User: The target is an acyl-CoA thioester hydrolase from Bacteroidota.

Target sequence: MIIDEIEIRVRYGETDQMGVVHHGNYALYLEMARTEWLRSLGVSYKEMEDKGIMLPVISMSLNYKKSAFYDEVIKVKTILKKQPSVKIDFDFEITNQKGELLVLANTVLAFINMETKRPIKCPKYILDLIPE

Starting nanobody, numbered sequentially: QVQLQESGGGLVQAGGSLRLSCAASGSSDPLNGMGWYRQAPGKQRELVAHSFSKNMLAYADSVKGRFTISRDNAKNTVYLQMNSLKPEDTAVYYCNAILYIEGSDPTKYWGQGTQVTVSS

The predicted pose of the binder on its target:
Amino acid sequence: MIIDEIEIRVRYGETDQMGVVHHGNYALYLEMARTEWLRSLGVSYKEMEDKGIMLPVISMSLNYKKSAFYDEVIKVKTILKKQPSVKIDFDFEITNQKGELLVLANTVLAFINMETKRPIKCPKYILDLIPE
Amino acid sequence: QVQLQESGGGLVQAGGSLRLSCAASGSSDPLNGMGWYRQAPGKQRELVAHSFSKNMLAYADSVKGRFTISRDNAKNTVYLQMNSLKPEDTAVYYCNAILYIEGSDPTKYWGQGTQVTVSS
Repeated sequence: MIIDEIEIRVRYGETDQMGVVHHGNYALYLEMARTEWLRSLGVSYKEMEDKGIMLPVISMSLNYKKSAFYDEVIKVKTILKKQPSVKIDFDFEITNQKGELLVLANTVLAFINMETKRPIKCPKYILDLIPE
Repeated sequence: QVQLQESGGGLVQAGGSLRLSCAASGSSDPLNGMGWYRQAPGKQRELVAHSFSKNMLAYADSVKGRFTISRDNAKNTVYLQMNSLKPEDTAVYYCNAILYIEGSDPTKYWGQGTQVTVSS
């Protein structure tokens, strides 16, 4: 199980008039977190795309527990529980600085060959970076 | 050529503690990850713990809460603090490092291994 954690300061533009994060902006926090998860492993989306591979989201779920507010710092934990195959499956836990759970989430992404547009297995160079 | 030097193995009673160290040398590029695997007799080598760049850690479920991995980037050294040791933790522990430079294949480096023996 491989876990990475990032901190995000909630910006004014991400909130409604009451200073509460709009539910749709959590998808952007998840994207930031999984992008950083791959980068911390040594993989960028740019490099993957340069190699002719894309990694689109095919499903996403969010369970909202508590609100986050303007100017709060939230922690986004990104969790990989199993080795990728054609798909990579991330779980997420978002907490505030008090340790309160704000959101539970999941994304599933598929490795797609950009030329053929067909699903492929996770590339060997990415698998070789993941400890098993 | 990266070289890994392990230390800190030995014999310890069940419930005891050990601290493993592994120093890397011979690389001009930063290592992507450093960590520990173990192999008991007749078993496959298994992940124990791995540390990637900043805040990214991996642990085997069997050691979670008992073992702590840490890195000293200035010394290019990874540590494994092993607490509450059990006889089933008896194995040869191998330091591992991963180097990846964009445009190449990842390269894995292994130490010679250090024996950890936990007596009942």

Advisor: All structures and binding outcomes here are computational estimates, and none has been measured.

User: Does Y100T/P106K compromise predicted recognition of the target?

Advisor: Yes, severely. In the starting binder's CDR3, Tyr100 hydrogen-bonds to target Glu47 and rests against Gly42, Tyr125 and Leu129, while Pro106 lies on target Tyr125, Asp128 and Leu129. The mutant cannot be placed reliably. Losing both rings probably uncovers this largely hydrophobic patch, though their effects cannot be separated.

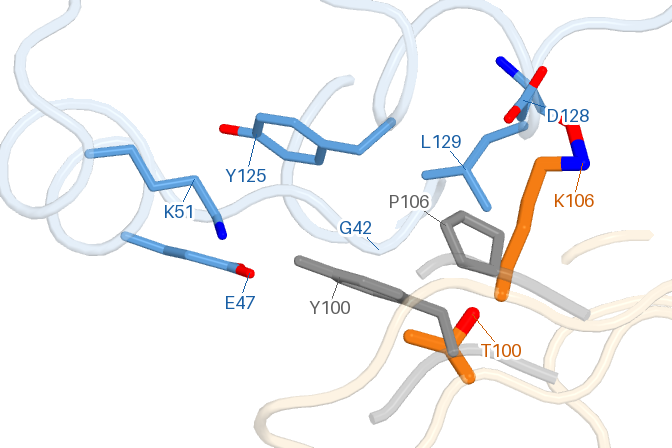
Y100T/P106K near target Glu47, Tyr125 and Leu129, with old side chains gray, new ones orange and target residues blue. The close-ups each come from a single predicted structure, whose polar contacts are dashed; the text follows the consensus of the predictions, so the two can differ.

User: Does F52D/K54R/Y59Q/Y100F weaken modelled binding?

Advisor: Yes, it does. In CDR2, Arg54 gains a salt bridge to target Glu36 and Gln59 a backbone hydrogen bond to target Met1. But Asp52 gives up Phe52's packing on target Leu41 and Pro131, and Phe100 lacks the hydroxyl that reached target Glu47. Those losses may outweigh the gains.

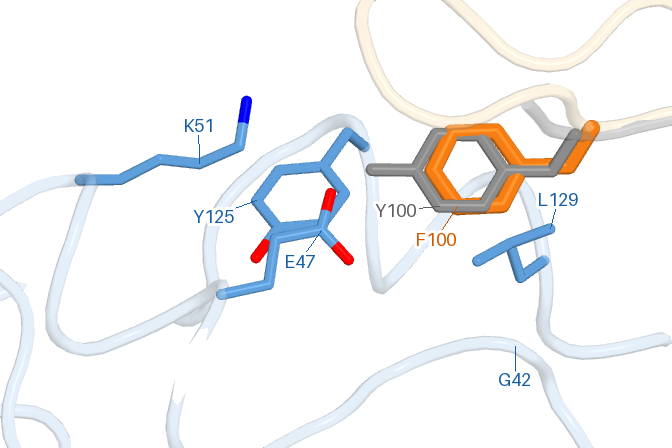
Y100F with target Gly42, Glu47, Tyr125 and Leu129.

User: Characterise the predicted outcome of Y100T/E102D/P106A/K108N.

Advisor: Greatly impaired binding, with no dependable pose. The binder again loses both rings covering target Tyr125 and Leu129, a plausible cause, although its Glu102 near target Glu47 and Lys108 against target Asp128 change too.

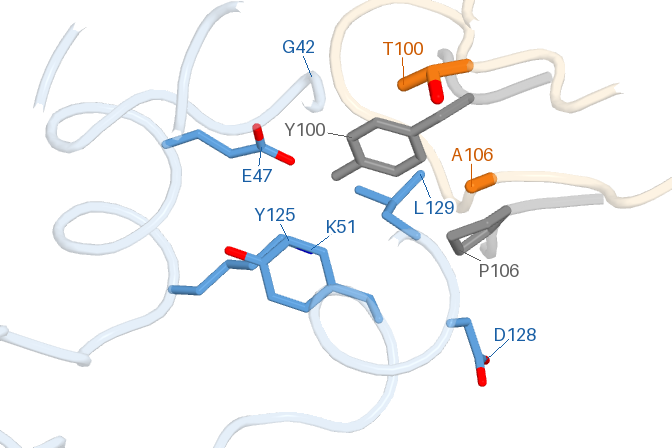
Y100T/P106A laid onto the earlier pose, near target Tyr125, Asp128 and Leu129.

User: Is K108Y expected to bind worse than the working design?

Advisor: No, about the same. Lys108's packing on target Asp128 becomes a tyrosine hydrogen bond to that residue's backbone, while binder Ile98 leaves target Leu129. The starting sequence remains the working design.

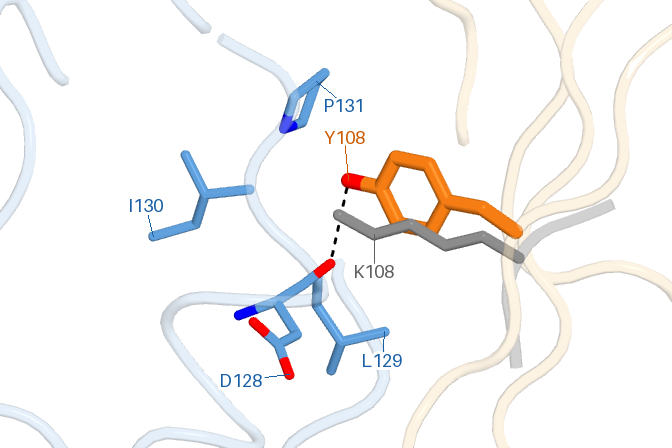
K108Y beside target Asp128 and Leu129.

User: Quick question: does N32L make predicted binding better?

Advisor: No, it stays about the same. In CDR1, Asn32 only grazes target Leu41 and Gly42. Leucine settles against both, but this brings no clear benefit and is not kept.

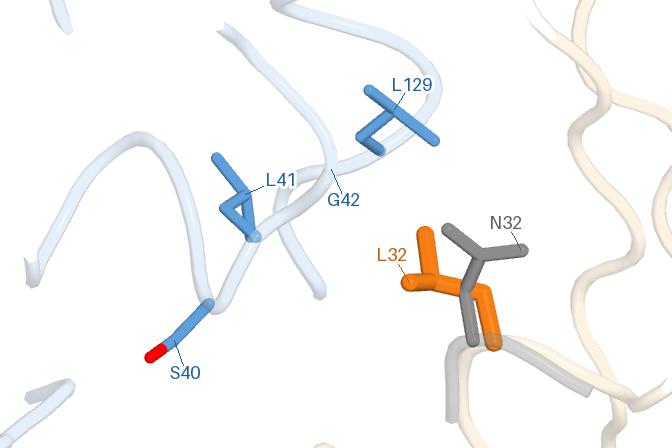
N32L beside target Leu41 and Gly42.

User: Does F52L compromise modelled recognition?

Advisor: Yes, it does. Leucine still meets target Leu41 and Pro131 and adds Ile2, so the contacts alone do not explain the drop. Perhaps a broad, flat ring fills this hydrophobic space better than a branched chain.

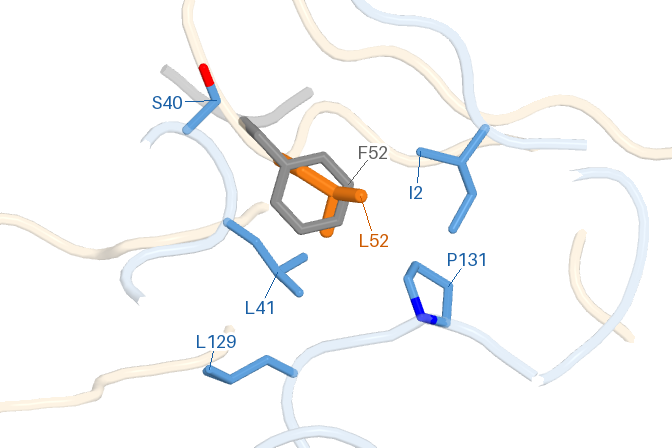
F52L among target Ile2, Leu41 and Pro131.

User: Does L57H weaken predicted binding?

Advisor: No, it strengthens it. Like leucine, His57 makes a backbone hydrogen bond with target Ile3, and binder Asn55 now pairs with the backbone of target Glu5. Histidine may help CDR2 align along the target's first strand. L57H enters the working design.

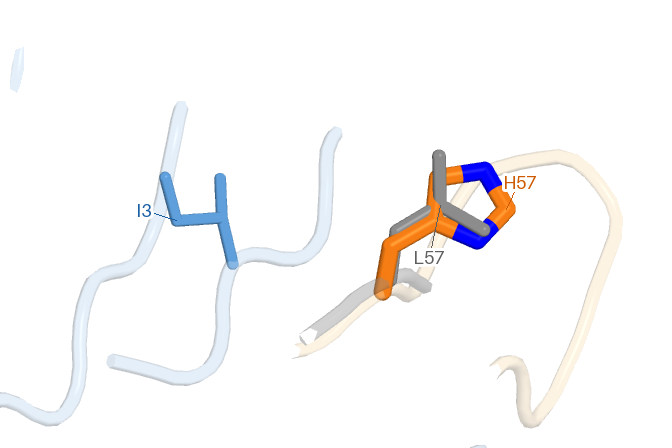
L57H next to target Ile3.

User: Characterise the computed outcome of N55D/A58L/I98L/P106L.

Advisor: Greatly impaired binding, and no trustworthy pose. The mutations disturb both the binder's strand contacts, Asn55 with target Glu5 and Ala58 with target Ile2, and its Ile98 and Pro106 over target Leu129. No single culprit is isolated, but hydrophobic replacements alone do not preserve the fit.

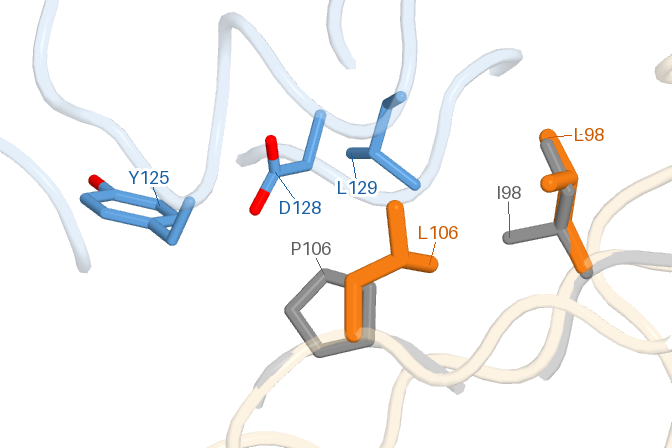
I98L/P106L near target Tyr125, Asp128 and Leu129.

User: Is P30I/H57I/A58S/Y100R expected to bind worse than the working design?

Advisor: Yes, it is. Arg100 forms a salt bridge with target Glu47, and Ser58 trades packing on target Ile2 for a hydrogen bond to Met1's backbone. Binder position 30 stays out of contact. However, binder positions 57 and 55 lose their backbone bonds to target Ile3 and Glu5, so disrupted strand pairing is a likely cost.

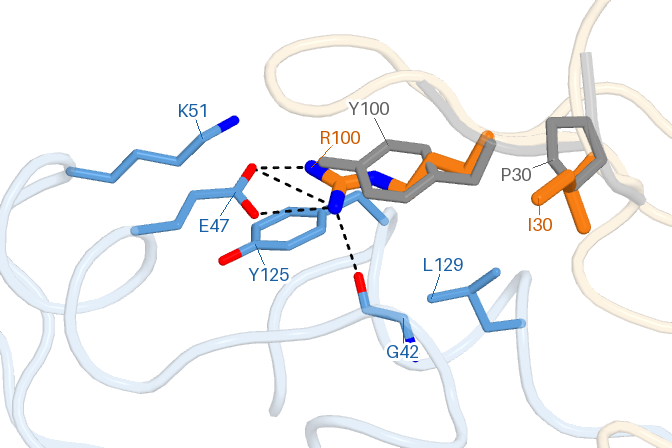
P30I/Y100R, with target Gly42, Glu47, Tyr125 and Leu129.

User: Does Y59F/Y100R make the binder bind better in the predictions?

Advisor: Yes, predicted binding goes up. Phe59 keeps tyrosine's backbone bond to target Met1. Arg100 turns the hydrogen bond with target Glu47 into a salt bridge, bonds to Gly42's backbone and still covers Tyr125 and Leu129, despite the target's positive Lys51 nearby. A long chain with a charged tip seems to suit this mixed surface, here with strand pairing intact. Neither mutation is isolated, and both are carried forward.

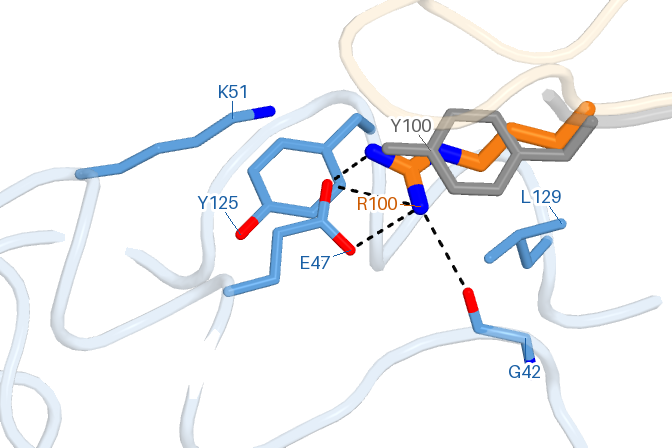
Y100R among target Gly42, Glu47, Lys51, Tyr125 and Leu129.

User: Does N55Y compromise predicted recognition?

Advisor: No, recognition looks unaffected. Tyr55 merely brushes target Ile3, Asp4 and Glu5, losing Asn55's backbone bond to Glu5. That bond therefore seems dispensable by itself. Asn55 stays.

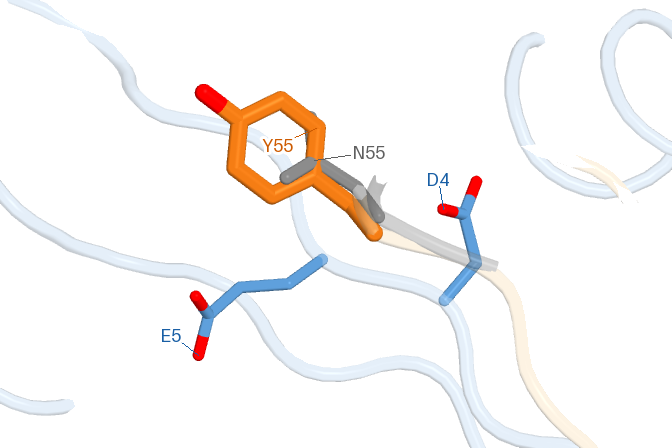
N55Y beside target Asp4 and Glu5.

User: Does K54P/G103R weaken modelled binding?

Advisor: No, it looks unchanged. Binder position 54 has no lasting contact either way. Where Gly103 hardly reached the target, arginine lies against target Glu47 and forms a salt bridge with Asp50, but binder Arg100 slips off target Tyr125. These may offset each other, and neither mutation is kept.

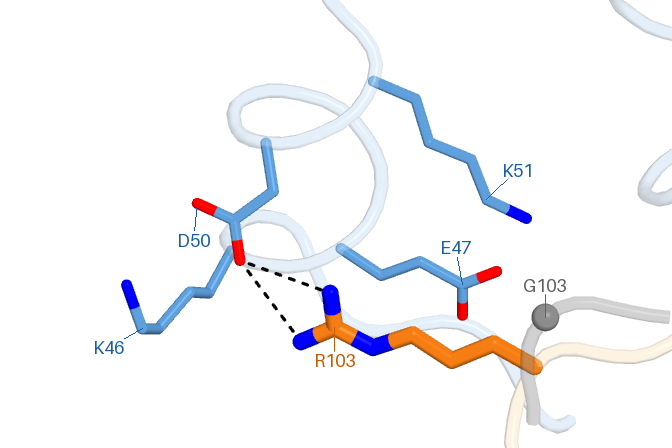
G103R near target Glu47 and Asp50.

User: Characterise the predicted outcome of D29Y/L31P/G33S/G103R.

Advisor: Improved binding. Arg103 again engages target Glu47 and Asp50, now with Arg100's packing retained, and binder Phe52 gains target Ile2. The CDR1 mutations make no stable contact but might reshape their loop. Since G103R brought no gain alongside K54P, it cannot take sole credit. All four join the working design.

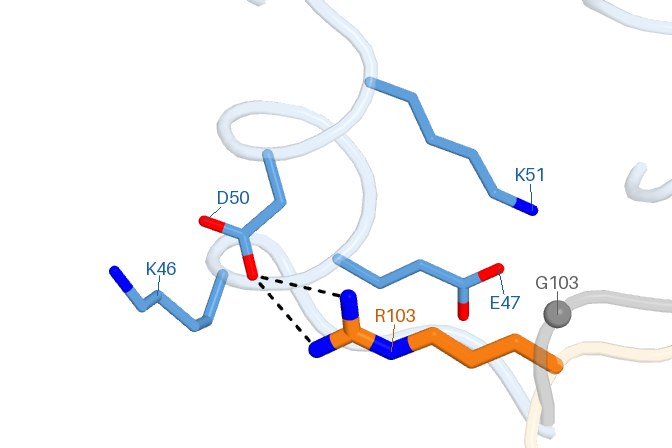
G103R with target Lys46, Glu47, Asp50 and Lys51.

User: Is F59W expected to bind worse than the working design?

Advisor: No, about the same. The backbone bond to target Met1 survives, as with every residue tried here, although binder Phe52 loses target Ile2 and binder Arg100 loses target Tyr125. The larger ring offers no evident advantage, so Phe59 stays.

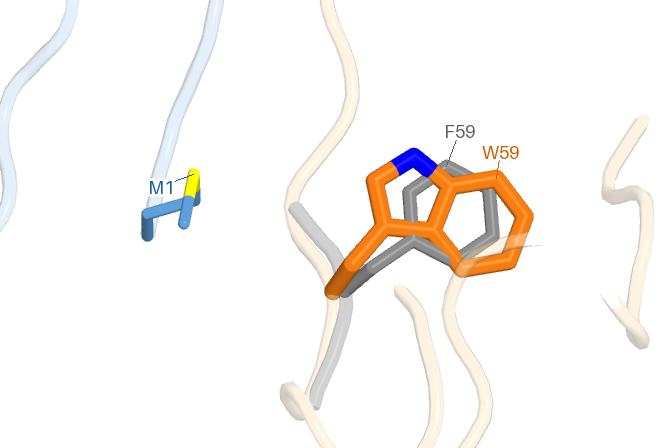
F59W beside target Met1.

User: Quick question: does R103Y improve predicted binding?

Advisor: No, it stays about the same. Tyr103 replaces the salt bridge to target Asp50 with a hydrogen bond and packs against target Glu47 and Asp50. Positive charge thus appears optional here. Arg103 is retained.

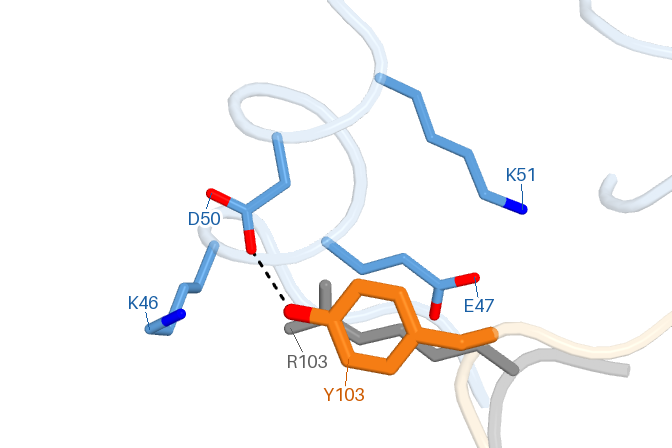
R103Y near target Glu47 and Asp50.

User: Does R100E/K108V compromise computed recognition?

Advisor: Yes, severely. Glu100 loses arginine's bonds to target Glu47 and Gly42 and only skims Gly42 and Leu129. Val108 leaves target Asp128, and binder Arg103 loses its salt bridge too. Repulsion from the acidic target helix is a likely cause, though K108V may contribute.

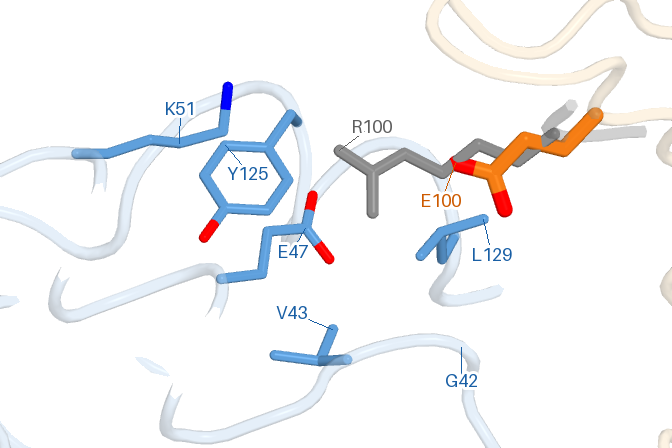
R100E with target Gly42, Glu47, Tyr125 and Leu129.

User: Does P106Q weaken predicted binding?

Advisor: Yes, it does. Glutamine keeps none of proline's packing on target Tyr125, Asp128 and Leu129. Binder Arg100 also leaves target Tyr125, and binder Arg103 stops packing on target Glu47. Proline probably both covers this patch and braces CDR3, so it stays.

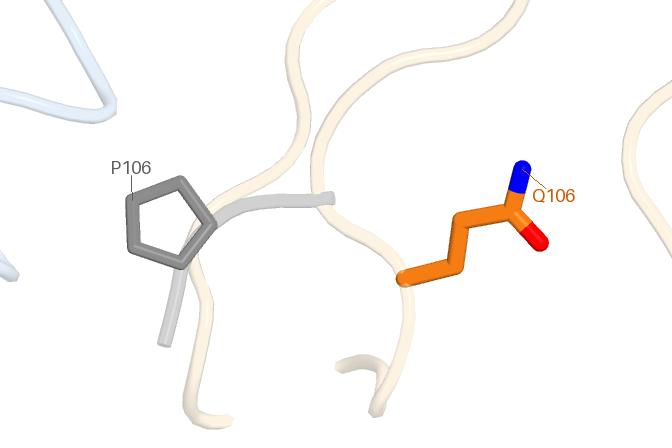
P106Q, with the old binder laid onto the new pose and no target residue near enough to draw.

User: Which design is best overall, and what does this target want?

Advisor: The best is D29Y/L31P/G33S/L57H/Y59F/Y100R/G103R, predicted to bind far better than the start, with a confidently modelled interface.

Final sequence: QVQLQESGGGLVQAGGSLRLSCAASGSSYPPNSMGWYRQAPGKQRELVAHSFSKNMHAFADSVKGRFTISRDNAKNTVYLQMNSLKPEDTAVYYCNAILRIERSDPTKYWGQGTQVTVSS

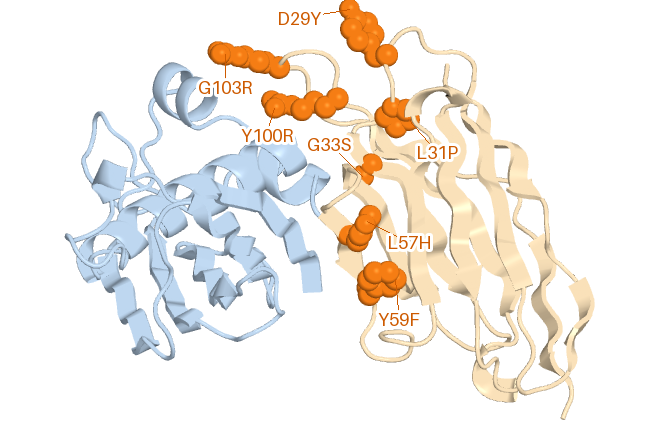
The whole final complex, with the target pale blue, the binder pale orange and side chains that differ from the start as orange spheres.

The predictions favor a CDR2 that pairs its backbone with the target's first strand, with histidine at binder position 57 opposite target Ile3 and an aromatic residue tolerated at 59. Binder Phe52 is preferred over leucine against target Leu41 and Pro131. Binder Met56 sits among target Ile2, Trp37 and Leu41, and framework Leu47 meets target Pro131, but neither is tested by mutation.

In CDR3, they favor proline at 106 over target Tyr125 and Leu129, and a long side chain at 100, such as arginine, that covers the same patch while bonding to target Glu47. Arginine and tyrosine serve about equally at binder position 103, facing target Asp50.

They argue against replacing Phe52 or Pro106 and, less directly because other mutations come along, against short or acidic residues at binder position 100 and breaking the strand pairing at 57. Single substitutions at binder positions 32, 55 and 108 bring no clear predicted gain.